# An antibody Fv against a cyanobacterial DUF5340 protein

The surface that this antibody covers on its target, a DUF5340 domain-containing protein from Cyanobacteriota, consists of two helical stretches and the short loop between them. It mixes nonpolar isoleucines and a proline with long polar and charged side chains, which offer hydrogen bonds at their tips and packing surface along their stems.

Target sequence: MKPIPLPSHVHYELLLQLLERKTIIAVEKNPALREQVQQLIISLRKALAQQKQLEATCNQTYTPIEYRWSLNSVNGQPETASEVITPRPLSSEQES

Starting Fv: VH: QVQLQESGPGLVKPSETLSLTCTVSGFSVEDAIWHWVRQAPGKGLEWLGVILDGLPPQYNTPFTSRLTISVDTSKNQFSLKLSSVTAADTAVYYCARGNNGAFDHWGQGTLVTVSS VL: EIVLTQSPDFQSVTPKEKVTITCRASQSVGKLLHWYQQKPDQSPKLLIKHASELASGIPSRFSGSGSGTDFTLTINSLEAEDAATYYCQQNYGYPLTFGQGTKLEIK

In silico complex, binder last:
């Protein structure tokens, strides 16, 4: 079976860091905007959790995963240059 | 169904710390914005503060030195501590879920009396 | 701090009549104003959000209108179960604030 292409967890973490450390401060005196930024943080946290659940299902069904940085593996390079995660995570290092 | 339940001592001595916990069921405490609101007997509603898990809380100005709001994700709870209480802190305390600026779910409320 | 002033403080009303409650903000809050119903010995219940949006599960006899500083909650054809205290609340500025309440009784 071809590896399922997924975003890296780092993509989610970078967006969350920006929102949590910079964006929230920029709106901290405006309740309506602060609440909308907080809701965006919640939505991104939920999206990451849902991707981790999908990854757990792939592991249970021996479906390989590949983490991609973009739609192409590297601008103009074959997709096989992408990071590929086999369905047997030996360490359980919380790839989260 | 989302349900909120306040718990804690109903009687607190002056100068001590009022401590309350809101237990959230049917919903993850990590996935919403949470508020504390209180109501003195026969009086209106007073907003105390708000928290999202992992971020600093925001407090109503008179309470900034006495109020601590925190989240415990392992118990699916969020909590309020109000230090140095006086009789003026006697009230029904509500936990509530925020949704786009409104409070769409409320606990049943718990009366805390500050008395010697 | 944004002060919300409700009017009237108290009203005794005959069933099936139309009731109007107002909330005036000390400065513009746009449409960031919400309405709650609180029955005796109960927690508040959200009725109207963002001035005019009916909350889930709320009967259509309730409606809200207004923007800026002047807001109205309307109850068409009042029912006995509508006896309660009604509060407006804003989230335009910190601290979040409530109106002082309007107590509604049924004759």
């Amino acid at each position: 079976m071809k590896p399922i292409p997924l975003p890296s967890h780092v993509h989610y973490e970078l967006l969350l860091q920006l929102l949590e450390r910079k964006t929230i401060i920029a709106v901290e005196k405006n309740p309506a905007l602060r609440e909308q930024v907080q809701q965006l943080i919640i939505s991104l946290r939920k999206a990451l959790a849902q991707q981790k659940q999908l990854e757990a299902t792939c592991n249970q069904t021996y479906t390989p995963i590949e983490y991609r940085w973009s739609l192409n593996s590297v601008n103009g390079q074959p997709e096989t240059a992408s990071e590929v995660i086999t369905p047997r995570p030996l360490s359980s290092e919380q790839e989260s | 169904q989302v349900q909120l339940q306040e718990s804690g001592p109903g009687l607190v001595k002056p100068s001590e710390t009022l401590s309350l916990t809101c237990t959230v069921s049917g919903f993850s405490v990590e996935d919403a914005i949470w508020h504390w609101v209180r109501q003195a007997p026969g009086k209106g509603l007073e907003w105390l503060g708000v928290i999202l898990d992992g971020l600093p809380p925001q407090y109503n100005t008179p309470f900034t030195s006495r109020l601590t709001i925190s989240v415990d994700t392992s118990k699916n709870q969020f909590s309020l501590k109000l230090s140095s209480v006086t009789a003026a802190d006697t009230a029904v305390y509500y936990c509530a879920r925020g949704n786009n600026g409104a409070f769409d779910h409320w606990g049943q409320g718990t009366l805390v009396t500050v008395s010697s | 701090e944004i002060v919300l002033t409700q009017s009237p403080d108290f009203q005794s009303v005959t069933p099936k009549e139309k009731v109007t409650i107002t909330c005036r903000a000390s400065q513009s809050v746009g449409k960031l104003l919400h309405w709650y119903q609180q029955k005796p010995d109960q927690s508040p219940k959200l009725l109207i959000k963002h001035a005019s949006e009916l909350a889930s599960g709320i009967p259509s006899r309730f409606s809200g209108s207004g923007s800026g500083t002047d807001f109205t909650l309307t109850i068409n054809s009042l029912e006995a179960e509508d006896a309660a205290t009604y509060y407006c609340q804003q989230n335009y500025g910190y601290p979040l604030t409530f109106g002082q309440g309007t107590k509604l009784e049924i004759k």

Numbering runs sequentially along each chain and follows no antibody scheme. At the outset, the heavy-chain CDR-H2 loop reaches target E20, R34, Q38, I41, I42 and R45, while CDR-H1 lies along target E35, Q38 and K46. CDR-H3 meets target E35, and the light-chain CDR-L3 loop covers the region around target P31.

Each variant is built on the current lead, the best design so far, and compared with it. All structures and binding effects here are computational estimates that only experiments could confirm.

## Heavy-chain V50K

The V50K replacement scores below the starting design and is dropped. Heavy-chain V50, in CDR-H2, only grazes target R34. The lysine variant yields no reliable pose, so crowding or repulsion near that arginine is only a possible explanation.

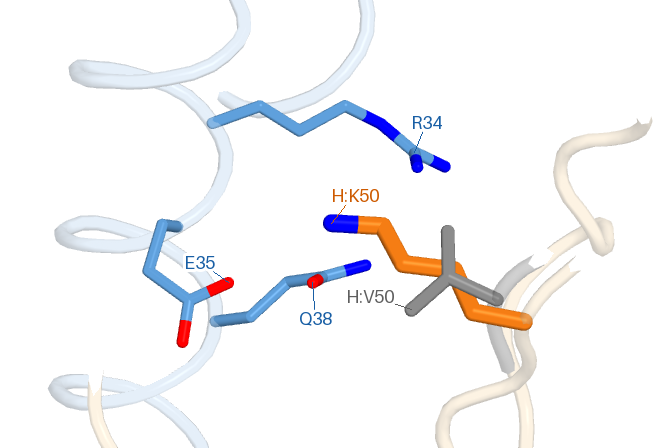
Heavy-chain V50K with target R34, E35 and Q38, showing the old side chain in gray, the new one in orange and target residues in blue. Here and below, any dashes link polar atoms that lie close in one sampled model; the text goes by what most predictions agree on, which may be fewer bonds.

## Heavy-chain L55F/P56K/N99Y

With L55F/P56K/N99Y, predicted binding is about the same. Heavy-chain F55 keeps the leucine's contact with target E20 and also reaches I24 and I41, while heavy-chain K56 preserves a backbone hydrogen bond to target R34. Heavy-chain Y99 gains a backbone bond to target E35, and heavy-chain I33 now meets target Q39. The added contacts bring no net advantage, and the starting design remains the current lead.

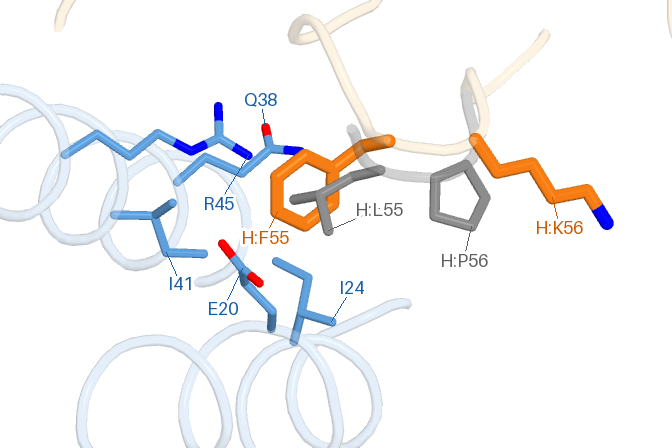
Heavy-chain L55F/P56K with target E20, I24, Q38, I41 and R45.

## Heavy-chain L52F/G101A and light-chain N91R

Combining L52F/G101A with N91R weakens the modelled interaction. In the current lead, heavy-chain L52 rests against target Q38, I41 and I42, the heavy-chain G101 backbone bonds to target E35, and light-chain N91 skims target P31, A32 and E35. Every replacement adds bulk, but without a dependable pose none can be singled out. All are discarded.

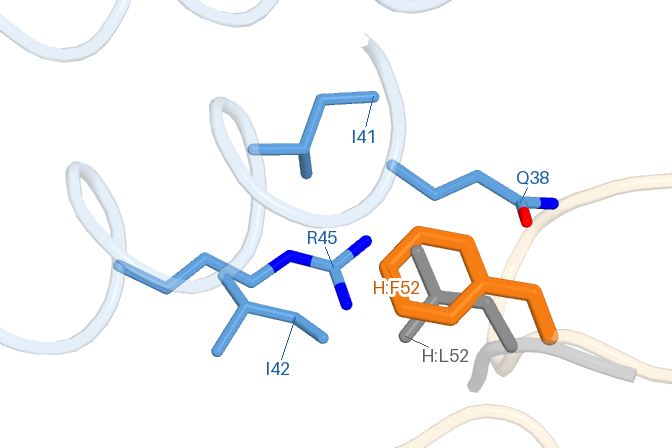
Heavy-chain L52F with target Q38, I41, I42 and R45.

## Heavy-chain I33Y

I33Y is expected to reduce affinity and is not kept. Heavy-chain I33, in CDR-H1, lies against target E35 and Q38. An aromatic ring may be too large for this spot, although the variant cannot be placed with confidence.

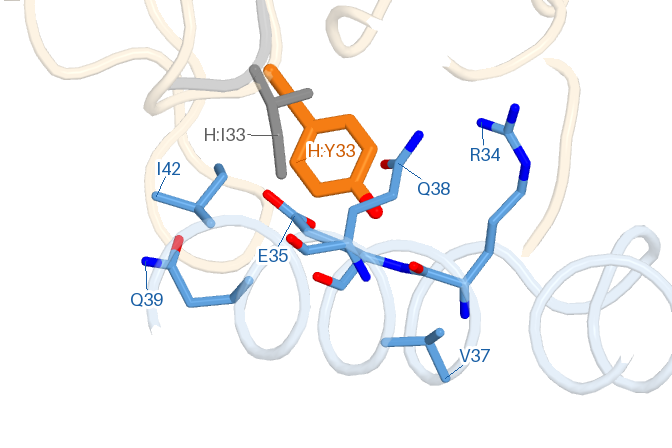
Heavy-chain I33Y laid onto the earlier design's pose, with target E35, Q38, Q39 and I42.

## Heavy-chain G98T

G98T scores above the starting design and becomes the current lead. Heavy-chain G98, in CDR-H3, hardly reaches target E35, whereas threonine forms a hydrogen bond with it. The gain could come from that bond or from filling space that glycine leaves empty.

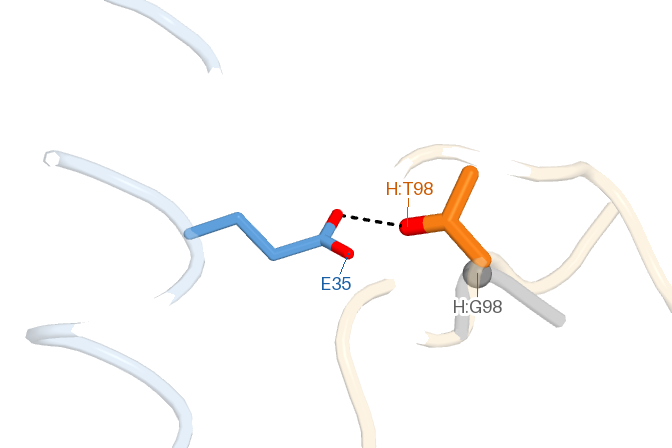
Heavy-chain G98T with target E35.

## Heavy-chain Q58Y

Q58Y leaves predicted binding essentially unchanged and is not adopted here. In the current lead, heavy-chain Q58 of CDR-H2 makes only glancing contact with target E28 and R34. Tyrosine extends to target K29 as well, but its contacts are similarly faint.

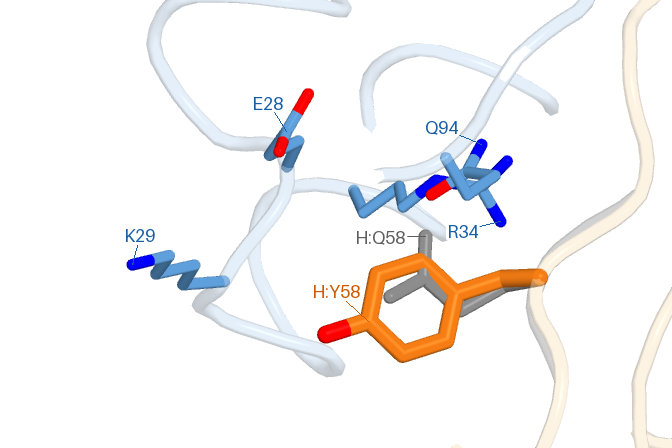
Heavy-chain Q58Y with target E28, K29 and R34, the old binder laid onto the new pose.

## Heavy-chain T98I

With T98I the modelled interaction gets stronger, and this variant takes over as the current lead. Heavy-chain I98 trades the hydrogen bond to target E35 for packing against the same residue, and heavy-chain Q58 gains a bond to target R34. The threonine hydroxyl is thus dispensable, which suggests that nonpolar fit matters more here, even beside a glutamate.

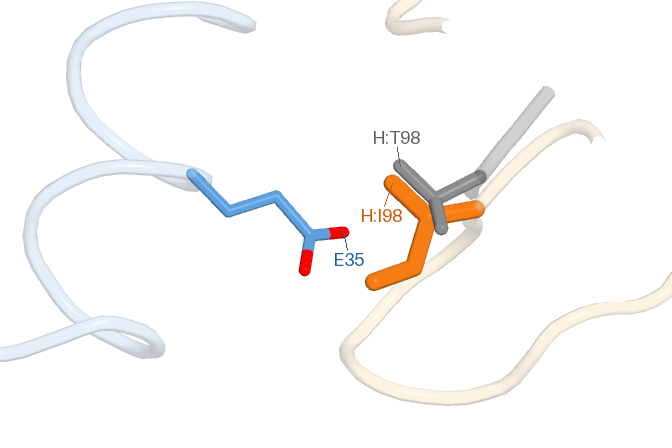
Heavy-chain T98I with target E35.

## Heavy-chain F27L/Q58Y/N100Q and light-chain Y94Q

Together, F27L/Q58Y/N100Q and Y94Q are expected to enhance affinity, and all are carried forward. Heavy-chain Y58 lies against target E28 and R34, giving up the glutamine's hydrogen bonds to them. Light-chain Q94 makes the opposite trade, losing the tyrosine's packing on target K29 and R34 but bonding to R34 and staying against P31.

Heavy-chain Q100 retains the backbone bond to target E35, and heavy-chain position 27 has no lasting target contact with either residue. The exchange of roles around target R34 is a plausible source of the gain, but no replacement is isolated.

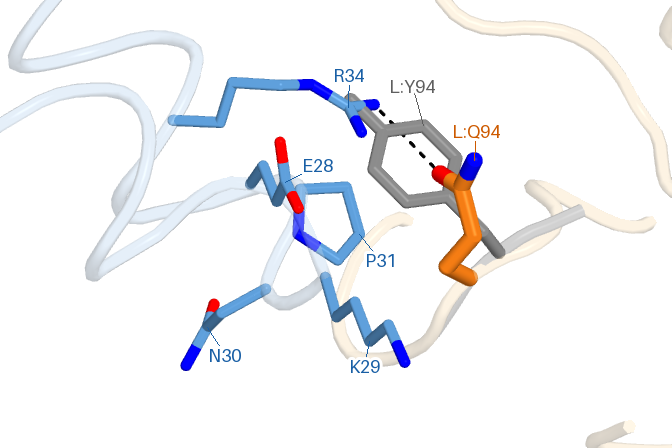
Light-chain Y94Q with target E28, K29, N30, P31 and R34.

## Heavy-chain I98N

Predicted binding is weaker with I98N, so isoleucine stays. Heavy-chain N98 still sits against target E35, and the contacts alone do not explain the loss. Taken with glycine and threonine, the result suggests a preference for a β-branched, largely nonpolar side chain; an amide may cost more to strip of water.

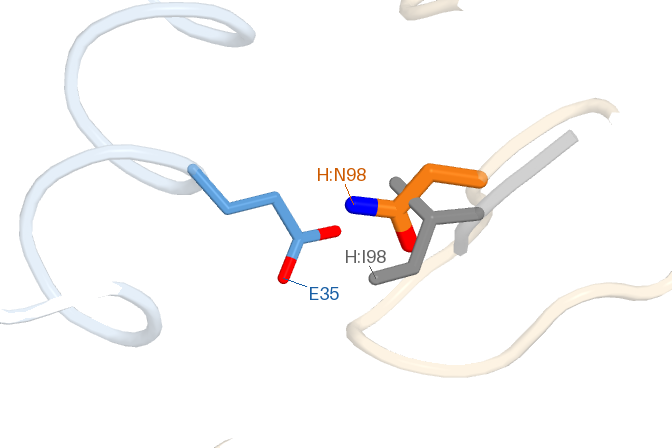
Heavy-chain I98N with target E35.

## Heavy-chain D53S/P56R and light-chain Y92S

The variant with D53S/P56R and Y92S scores above the current lead and replaces it. Heavy-chain S53 keeps the backbone bond to target R45, heavy-chain position 56 has no persistent contact before or after, and light-chain S92 brushes target N30 and P31 just as tyrosine does. Elsewhere, heavy-chain Y58 gains a hydrogen bond to target E28. The benefit may therefore be indirect, through a shift in how the loops sit.

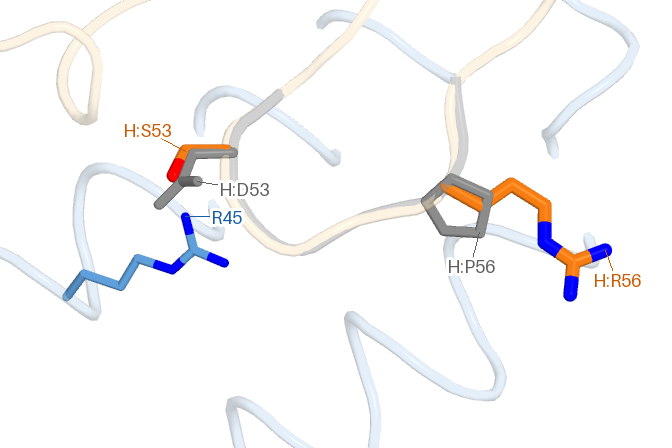
Heavy-chain D53S/P56R with target R45.

## Heavy-chain L52I

L52I weakens the modelled interaction and is set aside. Heavy-chain I52 covers target Q38, I41 and I42 as leucine does, and heavy-chain I33 picks up target Q39, but heavy-chain Y58 loses its bond to target E28. Moving the side-chain branch closer to the backbone may nudge CDR-H2 enough to disturb that bond.

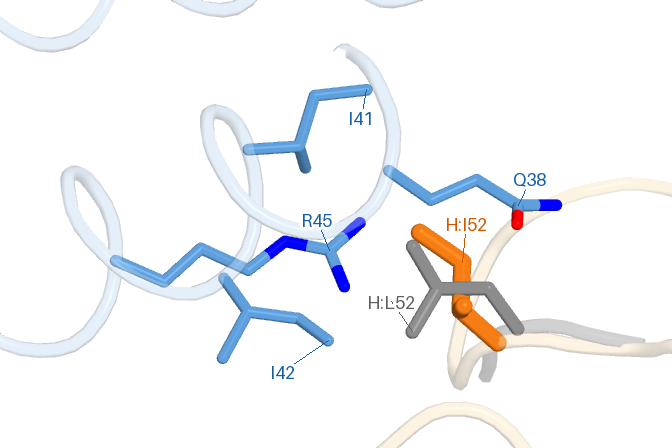
Heavy-chain L52I with target Q38, I41, I42 and R45.

## Heavy-chain E30R

E30R scores about level with the current lead, which stands. Heavy-chain E30, in CDR-H1, is in marginal contact with target I42, while arginine brings a positive charge near target R45. The like charges appear to cost little overall, perhaps because water screens them at the edge of the interface.

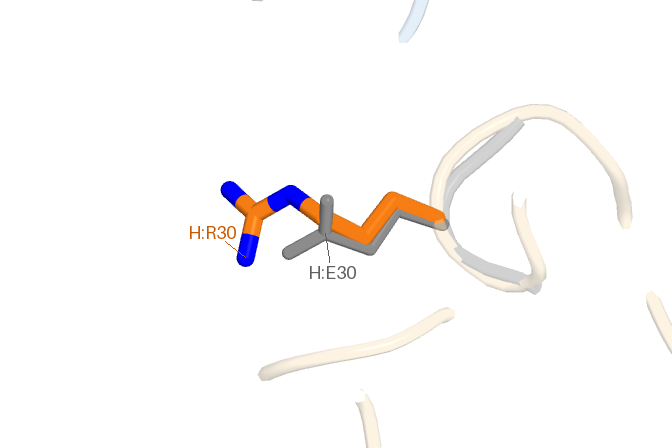
Heavy-chain E30R, with no target residue near enough to be drawn.

## Heavy-chain S53D/I98T and light-chain G30D/Q94Y

S53D/I98T with G30D/Q94Y is expected to reduce affinity, and the current lead is retained. Heavy-chain T98 returns from packing to hydrogen bonding with target E35. Light-chain Y94 covers target K29, P31 and R34 but lacks the glutamine's bond to R34. Heavy-chain D53 keeps its backbone bond to target R45, and light-chain position 30 remains without a stable contact.

Heavy-chain Y58 also loses its bond to target E28 and its packing on R34. Extra packing by heavy-chain I33 on target E35 and Q39, and by heavy-chain L55 on target I24, apparently fails to compensate.

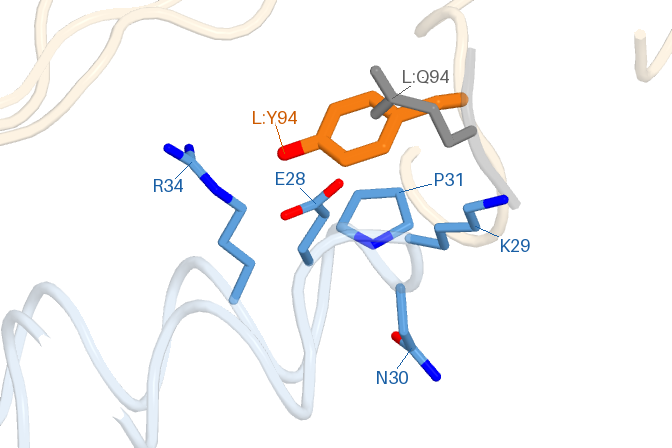
Light-chain Q94Y with target E28, K29, N30, P31 and R34.

## Heavy-chain D31L/I33Y/G101P

Predicted binding is far weaker with D31L/I33Y/G101P, and the variant is discarded. In the current lead, heavy-chain D31 leans on target K46, heavy-chain I33 on target Q38 and I42, and the heavy-chain G101 backbone bonds to target E35. No trustworthy pose emerges for the variant. I33Y is unfavorable alone in the starting design, and proline lacks the backbone NH that could donate to a carboxylate, so both may contribute.

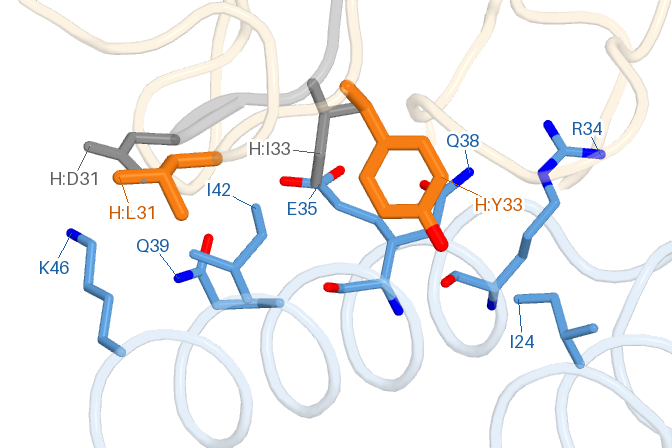
Heavy-chain D31L/I33Y laid onto the earlier design's pose, with target E35, Q38, I42 and K46.

## Heavy-chain S53D/Y58F/Q100N and light-chain Q94Y

The variant carrying S53D/Y58F/Q100N and Q94Y scores below the current lead and is not kept. Lacking a hydroxyl, heavy-chain F58 loses the bond to target E28 and only grazes E28 and R34. Light-chain Y94 again exchanges the bond to target R34 for packing, and light-chain N91 loses its backbone bond with target A32.

Heavy-chain D53 and N100 preserve their backbone bonds to target R45 and E35, and heavy-chain R56 gains one to target R34. The losses around the target loop probably outweigh that addition, though the individual effects cannot be separated.

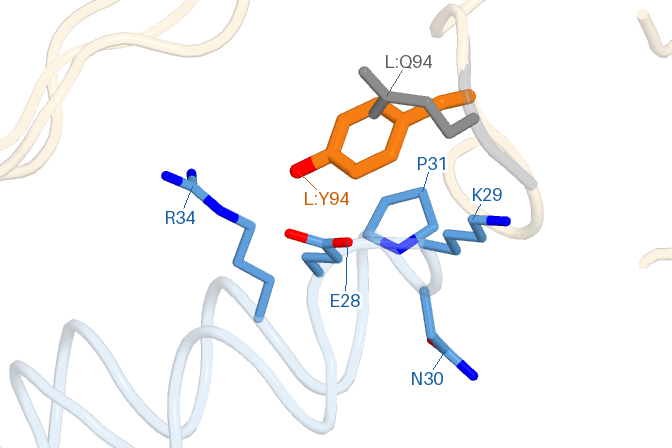
Light-chain Q94Y beside target E28, K29, N30, P31 and R34.

## The resulting design

The best design overall carries heavy-chain F27L/D53S/P56R/Q58Y/G98I/N100Q and light-chain Y92S/Y94Q. Its predicted binding is far stronger than that of the starting Fv, and its interface is modelled with moderate confidence.

Final Fv: VH: QVQLQESGPGLVKPSETLSLTCTVSGLSVEDAIWHWVRQAPGKGLEWLGVILSGLRPYYNTPFTSRLTISVDTSKNQFSLKLSSVTAADTAVYYCARINQGAFDHWGQGTLVTVSS VL: EIVLTQSPDFQSVTPKEKVTITCRASQSVGKLLHWYQQKPDQSPKLLIKHASELASGIPSRFSGSGSGTDFTLTINSLEAEDAATYYCQQNSGQPLTFGQGTKLEIK

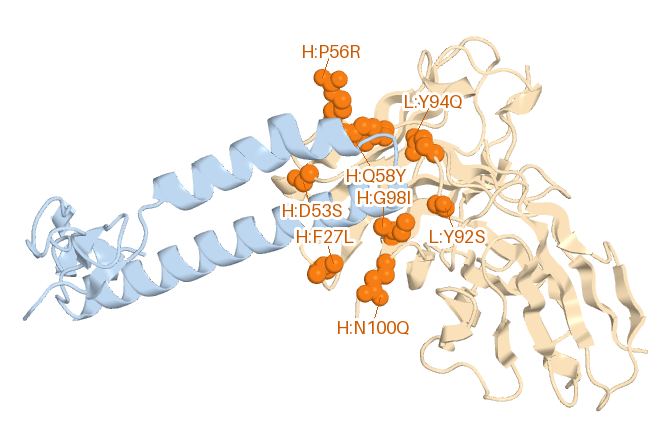
The whole final complex, with the target in pale blue, the binder in pale orange and side chains that differ from the start as orange spheres.

## What this target wants from a binder

Along the target helix, the predictions favor aliphatic side chains of particular shapes: heavy-chain I98 against target E35, heavy-chain L52 against target Q38, I41 and I42, and heavy-chain I33 against target Q38 and I42. Single replacements support each choice. Heavy-chain L55 and D31 flank these contacts at target E20 and K46.

Around the target loop, the favored designs pair heavy-chain Y58, whose hydroxyl can bond to target E28, with light-chain Q94, whose amide can bond to target R34, although this preference rests on combined replacements. Light-chain L96 adds nonpolar contact with target P31. Backbone bonds complete the interface, from heavy-chain S53 to target R45, heavy-chain Q100 and G101 to target E35, and light-chain N91 to target A32.

In the heavy chain, the predictions disfavor lysine at 50, tyrosine at 33, isoleucine at 52 and asparagine at 98, and they suggest caution in replacing G101. Extra contacts alone do not ensure stronger predicted binding, especially when they come at the expense of the hydrogen bonds to target E28 and R34.